# A nanobody against a DUF1150 domain protein

The target, a DUF1150 domain-containing protein from Pseudomonadota: MLNDENTPRFDAEPIVYIRHLGADEVQDLVPANALEGIGRPEDLFIVSSADGQQLAIVEGRDAAFAAARLHDLTPVSVH

The starting nanobody: DVQLVESGGGLVQPGGSLRLSCAASESIFILAIMAWYRQGPGEQRELVAVISIGGSTTYADSVKGRFTISRDNAKNMVYLLMSNLRPEDTAVYYCNRRFMRPWGQGTQVTVSS

Folding the sequences together gives this model.
């Protein structure tokens, strides 16, 4: 059975972790056709849930934080 | 816009098929974990299918073998192919980036006997 681990909650916005992707990780996670429109492929960040699920990849650290906040997530930096 | 646009719903007979689409014309995310949800009349929204950023898929037991989630990363599109539809599949279907808000308008699927 598939369950949405964040529902239902009475708490504040879920915490997500934002970290930089190294070049090997970009090669492993991002298809070449998705890289075609990216200005700075060395400047990609991954957004992860507290339990370690990979939620999203964003170009630029400030953009990753802004994107998380726009979607009602609480971003924090991790290494 | 922070919301995705769902389309492709409609009225279909039991046993029929539909393909739902989920589009973002401008997305800040290079890739995102994506999910389809549905909400039937008087029911809570439930998770239907998930596709990870790596492409692996999982499904709710009620739809396994009948529904297929897929994605086209170049176009920022996500799809739900629904086959062998049943009246119980009648719902508003939503796509979203998993664990994220806000919700879009959804697309109505009605399976009439």

The site combined a stretch of target strand, L55 to V58, with helical residues such as A34, A67 and H71 and loop residues such as Q53 and L73. The nanobody's CDR1 ran along the strand, forming backbone hydrogen bonds with target L55 and I57. CDR2 touched target Q54 and I57, while CDR3 reached from target Q53 to L73. Residues are numbered sequentially along each chain, not by an antibody scheme.

All structures and binding effects here came from a structure prediction model and are presumably sensible estimates, but none was measured. Each round changed the best nanobody so far, called the template, and was judged against it.

Round 1. I28R replaced a CDR1 isoleucine that lay against target A63 and A67. The variant was expected to be a stronger binder and became the template. Arginine kept the contact with target A67 but left A63. Elsewhere, binder L31 reached target A34, and binder R98 lost a hydrogen bond to target Q53. No salt bridge appeared, so any benefit of the charge was probably a general attraction to this acidic target.

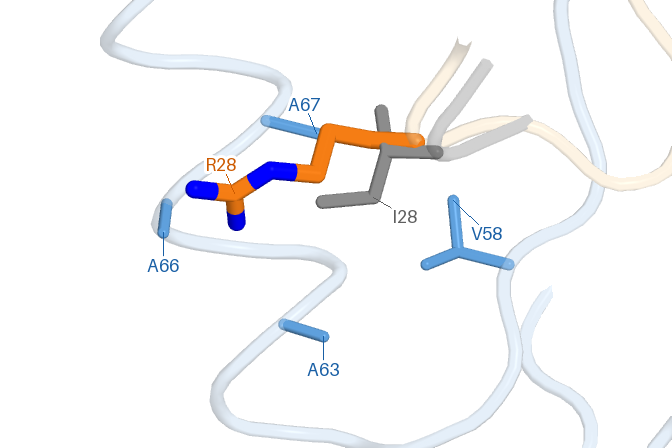
I28R beside target V58, A63, A66 and A67, with the old side chain gray, the new one orange and target residues blue. The close-ups each come from a single predicted structure, whose polar contacts are dashed; a bond that most other predictions lack is treated as absent in the text.

Round 2. T58R changed a CDR2 threonine that had no lasting contact with the target. A much weaker binder was expected, and the template stayed. The arginine reached target L2, and binder M100 met target L55, but these additions do not explain the loss. Threonine, which suits β-strands, may have supported the nanobody's own structure.

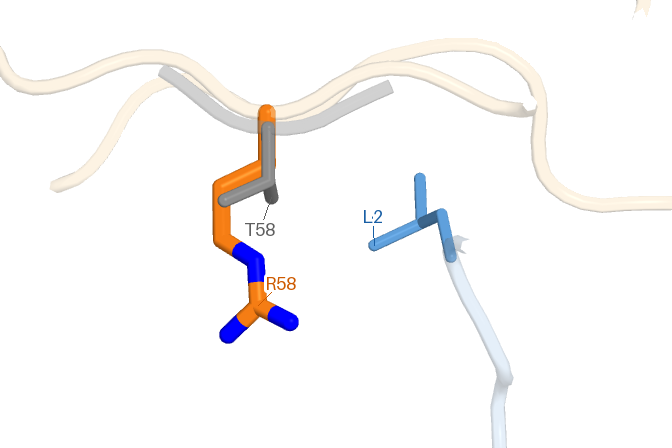
T58R shown with target L2.

Round 3. Y59D altered a CDR2 tyrosine with no regular target partner, and R101T a CDR3 arginine whose backbone hydrogen-bonded to target H71. The pair was expected to bind more weakly and was dropped. Threonine kept that bond and added hydrogen bonds to target D72 and the H71 backbone, while aspartate found no partner. Both changes made the nanobody more negative, a possible drawback against an acidic target, but their effects could not be separated.

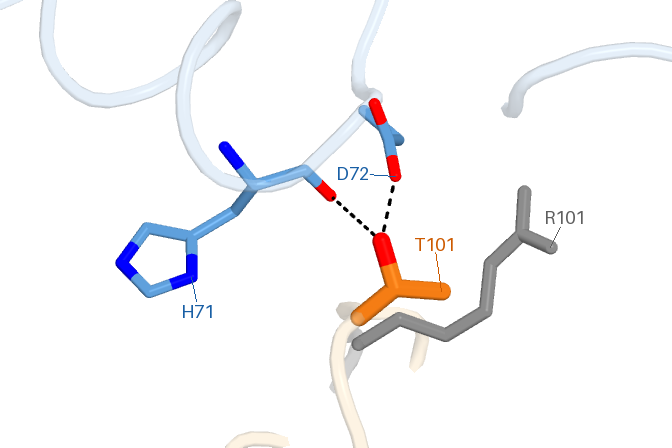
R101T with target H71 and D72.

Round 4. L31F and F99Y came together. In CDR1, L31 had touched target V30 and A34 and made a backbone bond with I57; in CDR3, F99 had rested on target Q53 and L55. The variant was expected to be a weaker binder and was not kept. Binder F31 preserved the backbone bond but exchanged its side-chain partners for target P31. Binder Y99 touched target E5, S49 and L55, with a backbone hydrogen bond to E5. The ring at 31 may have been too bulky, though neither change was isolated.

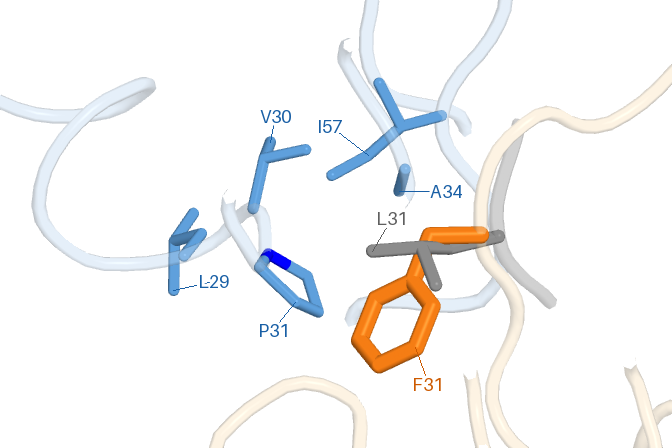
L31F among target L29, V30, P31, A34 and I57.

Round 5. T58M returned to the CDR2 threonine that lacked a settled target contact. Binding was expected to be much weaker, so threonine remained. Methionine made no lasting contact either. Since both a charged and a nonpolar replacement had fared badly, the likely cause was the loss of threonine's short, branched side chain within the nanobody.

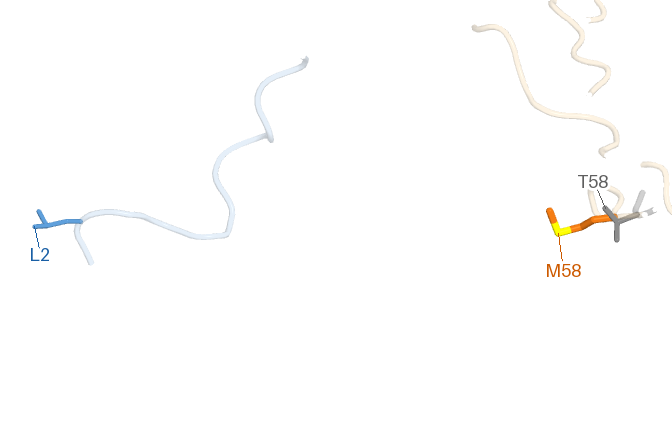
T58M shown with target L2.

Round 6. Y59P changed the neighbouring tyrosine, also without a stable target contact. This was expected to give a weaker binder, and the template stood. Proline found no partner, although binder I53 gained target L55 and A56, and binder M100 gained L55. The contacts did not account for the result. Like aspartate earlier, proline removed an aromatic ring that may have steadied the fold.

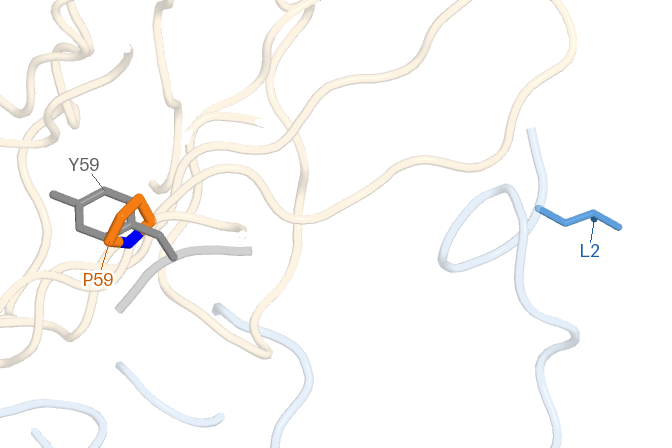
Y59P shown with target L2.

Round 7. L31F was paired with F99H, replacing the leucine against target V30 and A34 and the phenylalanine against target Q53 and L55. The variant was expected to be a far weaker binder and was discarded. Binder F31 again moved to target P31, while histidine hydrogen-bonded to target Q53 but left L55. Only position 99 differed from round 4, suggesting that a polar bond was a poor substitute for covering that leucine.

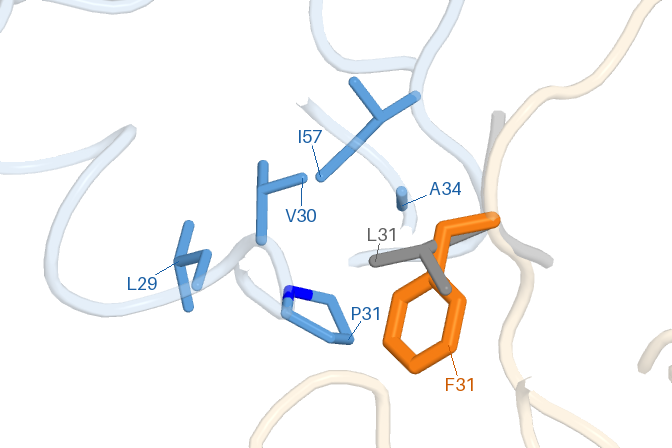
L31F with target L29, V30, P31, A34 and I57.

Round 8. F29Y changed the CDR1 ring seated among target A56, V58, A67 and H71, and R98P a CDR3 arginine that only grazed target Q53 and L55. Together they were expected to make a much weaker binder, and neither was retained. Tyrosine kept the nonpolar partners, but a hydrogen bond replaced the packing against target H71, and binder R97 lost its hold on that histidine. Proline remained marginal to the interface. Either a hydroxyl in a largely nonpolar pocket or a stiffened, less positive CDR3 could have been responsible.

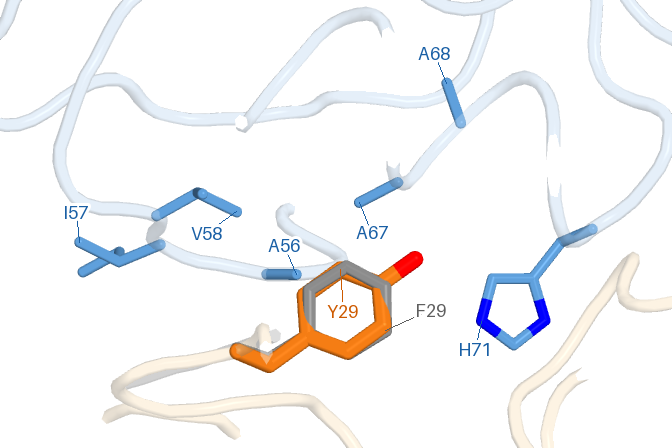
F29Y among target A56, I57, V58, A67, A68 and H71.

Round 9. L31Q and R98Q put glutamine in place of the leucine touching target V30 and A34 and the arginine skimming target Q53 and L55. A far weaker binder was expected, leaving the template unchanged. The model could not place this variant reliably, so no new contacts could be read. A polar group on a nonpolar patch and the loss of a positive charge were both plausible causes.

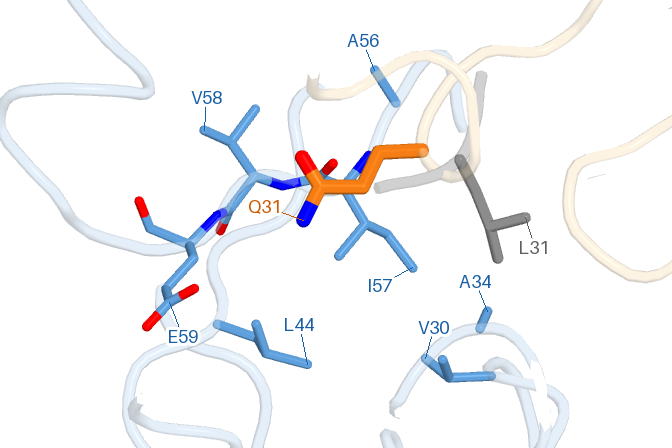
L31Q, with the variant laid onto the template's pose, near target V30, A34, L44 and I57.

Round 10. F99S removed the ring that covered target Q53 and L55. The variant was expected to be a weaker binder and was set aside. Serine held no target contact, although binder I33 and R98 engaged target Q53 and binder M100 reached L55. Position 99 apparently needed enough length to meet the target itself.

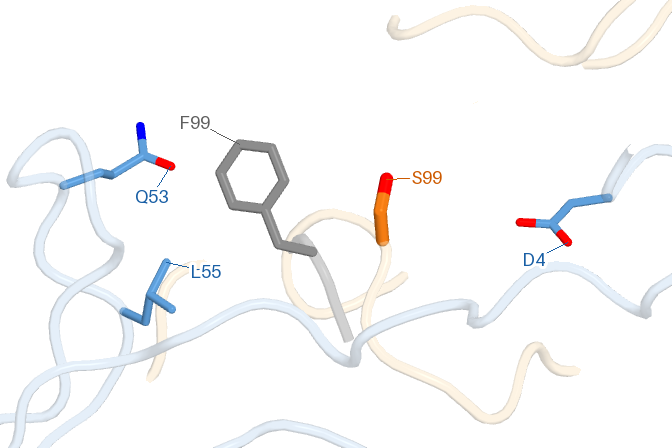
F99S with target D4, Q53 and L55.

Round 11. L31V shortened the side chain that touched target V30 and A34. This time a stronger binder was expected, and the variant became the template. Valine kept the backbone bond to target I57 and now also leaned against that residue. Binder A32 met target A56, and binder M100 met L55. A compact, β-branched residue probably suited the strand pairing better than leucine or the phenylalanine and glutamine tried earlier.

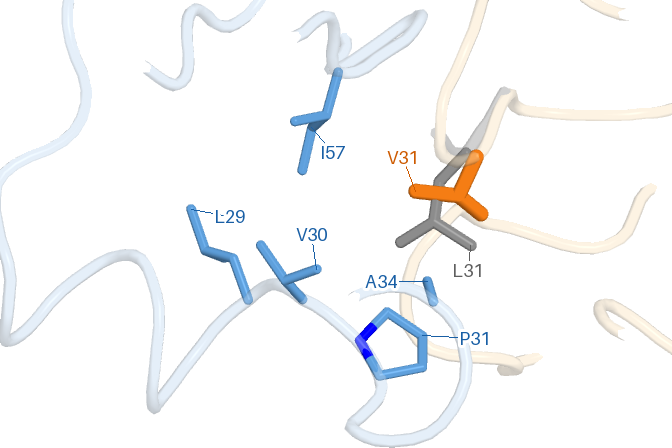
L31V among target L29, V30, P31, A34 and I57.

Round 12. I33M changed a CDR1 residue that both touched target L55 and bonded to its backbone, while F99K replaced the ring on target Q53 and L55. The combination was expected to be a stronger binder and was carried forward. Methionine preserved the isoleucine's interactions. Lysine formed a salt bridge with target D51 and a hydrogen bond with Q53, while still lying against L55. Its hydrocarbon stem and charged tip seemed well matched to this mixed surface, but methionine may have shared in the gain.

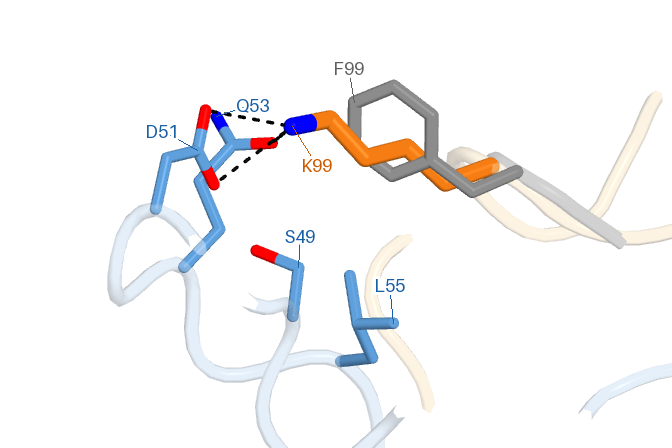
F99K with target S49, D51, Q53 and L55.

Round 13. I30V trimmed a CDR1 isoleucine that touched target I38, L44 and I57 and formed a backbone bond with I57. Expected binding was about the same, and the template was kept. Valine gave up target L44, picked up A34 and V58, and retained the rest. The patch seemed to accept either branched nonpolar residue.

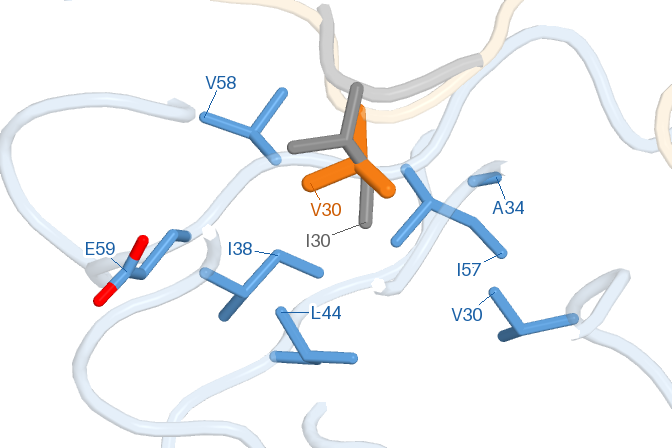
I30V among target A34, I38, L44, I57 and V58.

Round 14. I53F changed the CDR2 isoleucine against target Q54 and I57, and R98G the arginine that now rested on target L55. The variant was expected to be a much weaker binder and went no further. No dependable binding arrangement emerged. Crowding by the ring or loss of the arginine side chain might have explained it, but the two could not be distinguished.

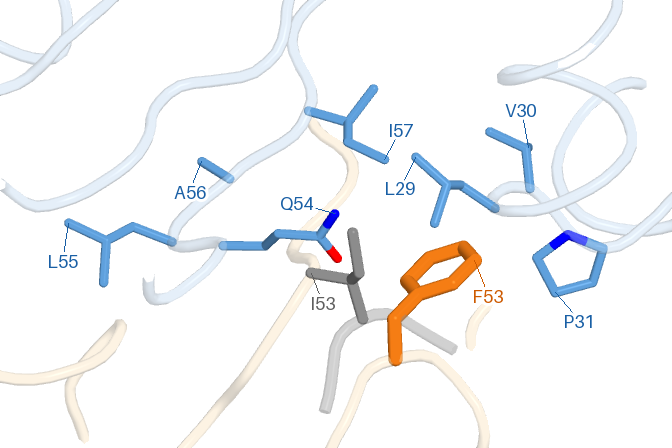
I53F near target P31, Q54, L55, A56 and I57.

Round 15. R98E reversed the charge of the arginine lying on target L55. On its own, this was expected to make a far weaker binder, and arginine stayed. Glutamate only brushed target Q53 and L55, while framework N73 of the binder reached target A34. The shorter reach and a negative charge facing an acidic target were likely drawbacks. Every replacement tried here had also removed arginine's length and positive charge.

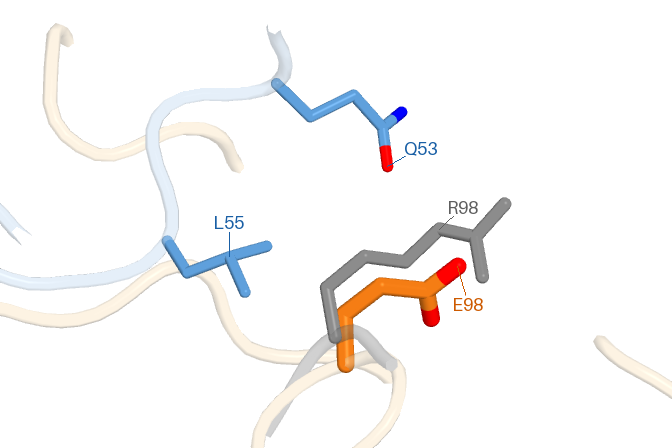
R98E with target Q53 and L55.

Round 16. F29W enlarged the ring held among target A56, V58, A67 and H71. A much weaker binder was expected, so the change was dropped. Tryptophan kept all those partners and added a hydrogen bond to target H71, but binder K99 lost target L55. The larger, more polar ring may have fitted the pocket poorly and shifted the nanobody.

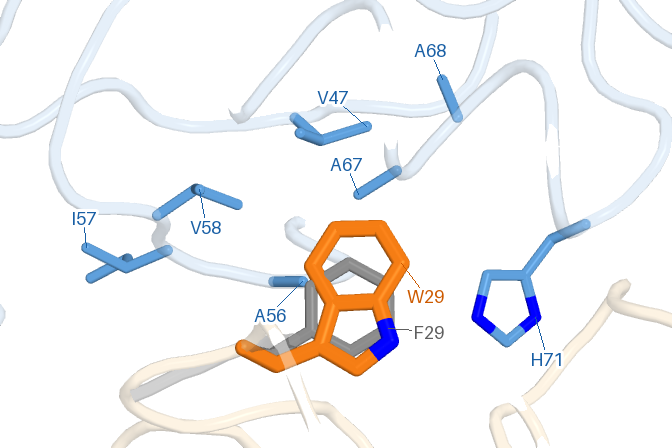
F29W among target V47, A56, V58, A67 and H71.

Round 17. I30V was combined with R98Q, changing the isoleucine on target I38, L44 and I57 and the arginine on target L55. The pair was expected to bind much more weakly and was not adopted. Valine behaved as in round 13, glutamine scarcely reached target Q53 and L55, and binder K99 lost L55. Because I30V alone had been neutral, R98Q was the probable cause, suggesting that even an uncharged residue could not stand in for arginine.

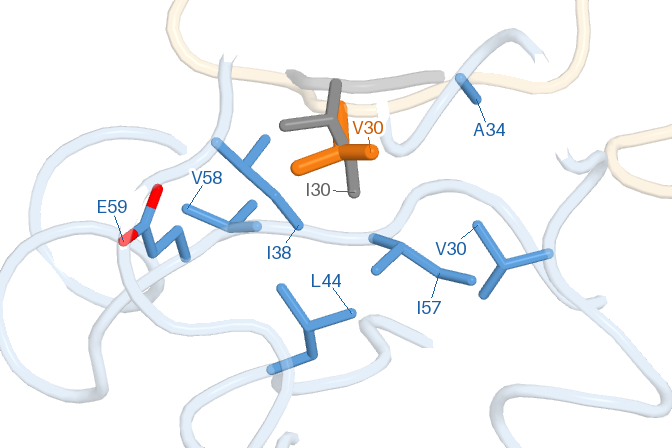
I30V with target A34, I38, L44, I57 and V58.

Round 18. F29Y, now alone, added a hydroxyl to the ring among target A56, V58, A67 and H71. The variant was expected to be a far weaker binder, and phenylalanine remained. Tyrosine again traded packing against target H71 for a hydrogen bond. As with tryptophan, that bond apparently did not repay the extra bulk and polarity.

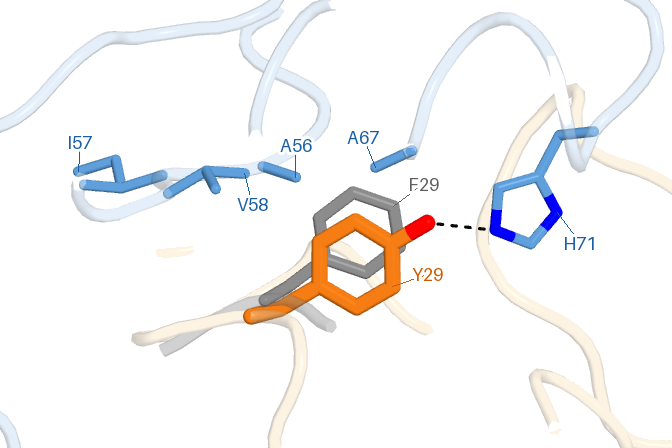
F29Y with target A56, I57, V58, A67 and H71.

The best design was the template from round 12, carrying I28R, L31V, I33M and F99K. It had a confidently modelled interface and was expected to be a much stronger binder than the starting nanobody.

The final sequence: DVQLVESGGGLVQPGGSLRLSCAASESRFIVAMMAWYRQGPGEQRELVAVISIGGSTTYADSVKGRFTISRDNAKNMVYLLMSNLRPEDTAVYYCNRRKMRPWGQGTQVTVSS

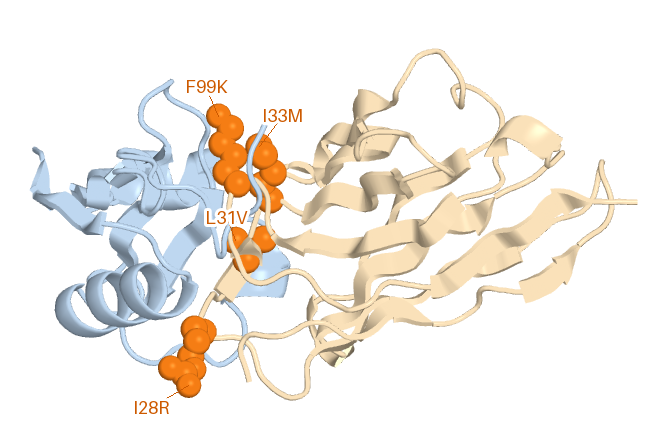
The whole final complex, with the target pale blue, the binder pale orange and the side chains that differ from the start as orange spheres.

For this target, the predictions favored a CDR1 paired through its backbone with target L55 and I57. They favored phenylalanine at binder position 29, in the pocket of target A56, V58, A67 and H71, with isoleucine or valine at 30 and a compact valine at 31. Arginine was preferred to isoleucine at 28. In CDR3, long, positive side chains did best: arginine at 98 over target L55, and lysine at 99 reaching target D51 and Q53, the latter tested only alongside methionine at 33. Binder I53, R97, M100 and R101 completed the main contacts, the CDR3 residues gathering around target H71.

The predictions disfavored larger or hydrogen-bonding rings at binder position 29, removal of the arginine at 98, and residues at 99 that left target L55. Bulky or polar residues at 31 were also suspect, though tested only in pairs. Binder T58 and Y59 were best left alone despite having no lasting target contact, and an added hydrogen bond was no guarantee of stronger predicted binding.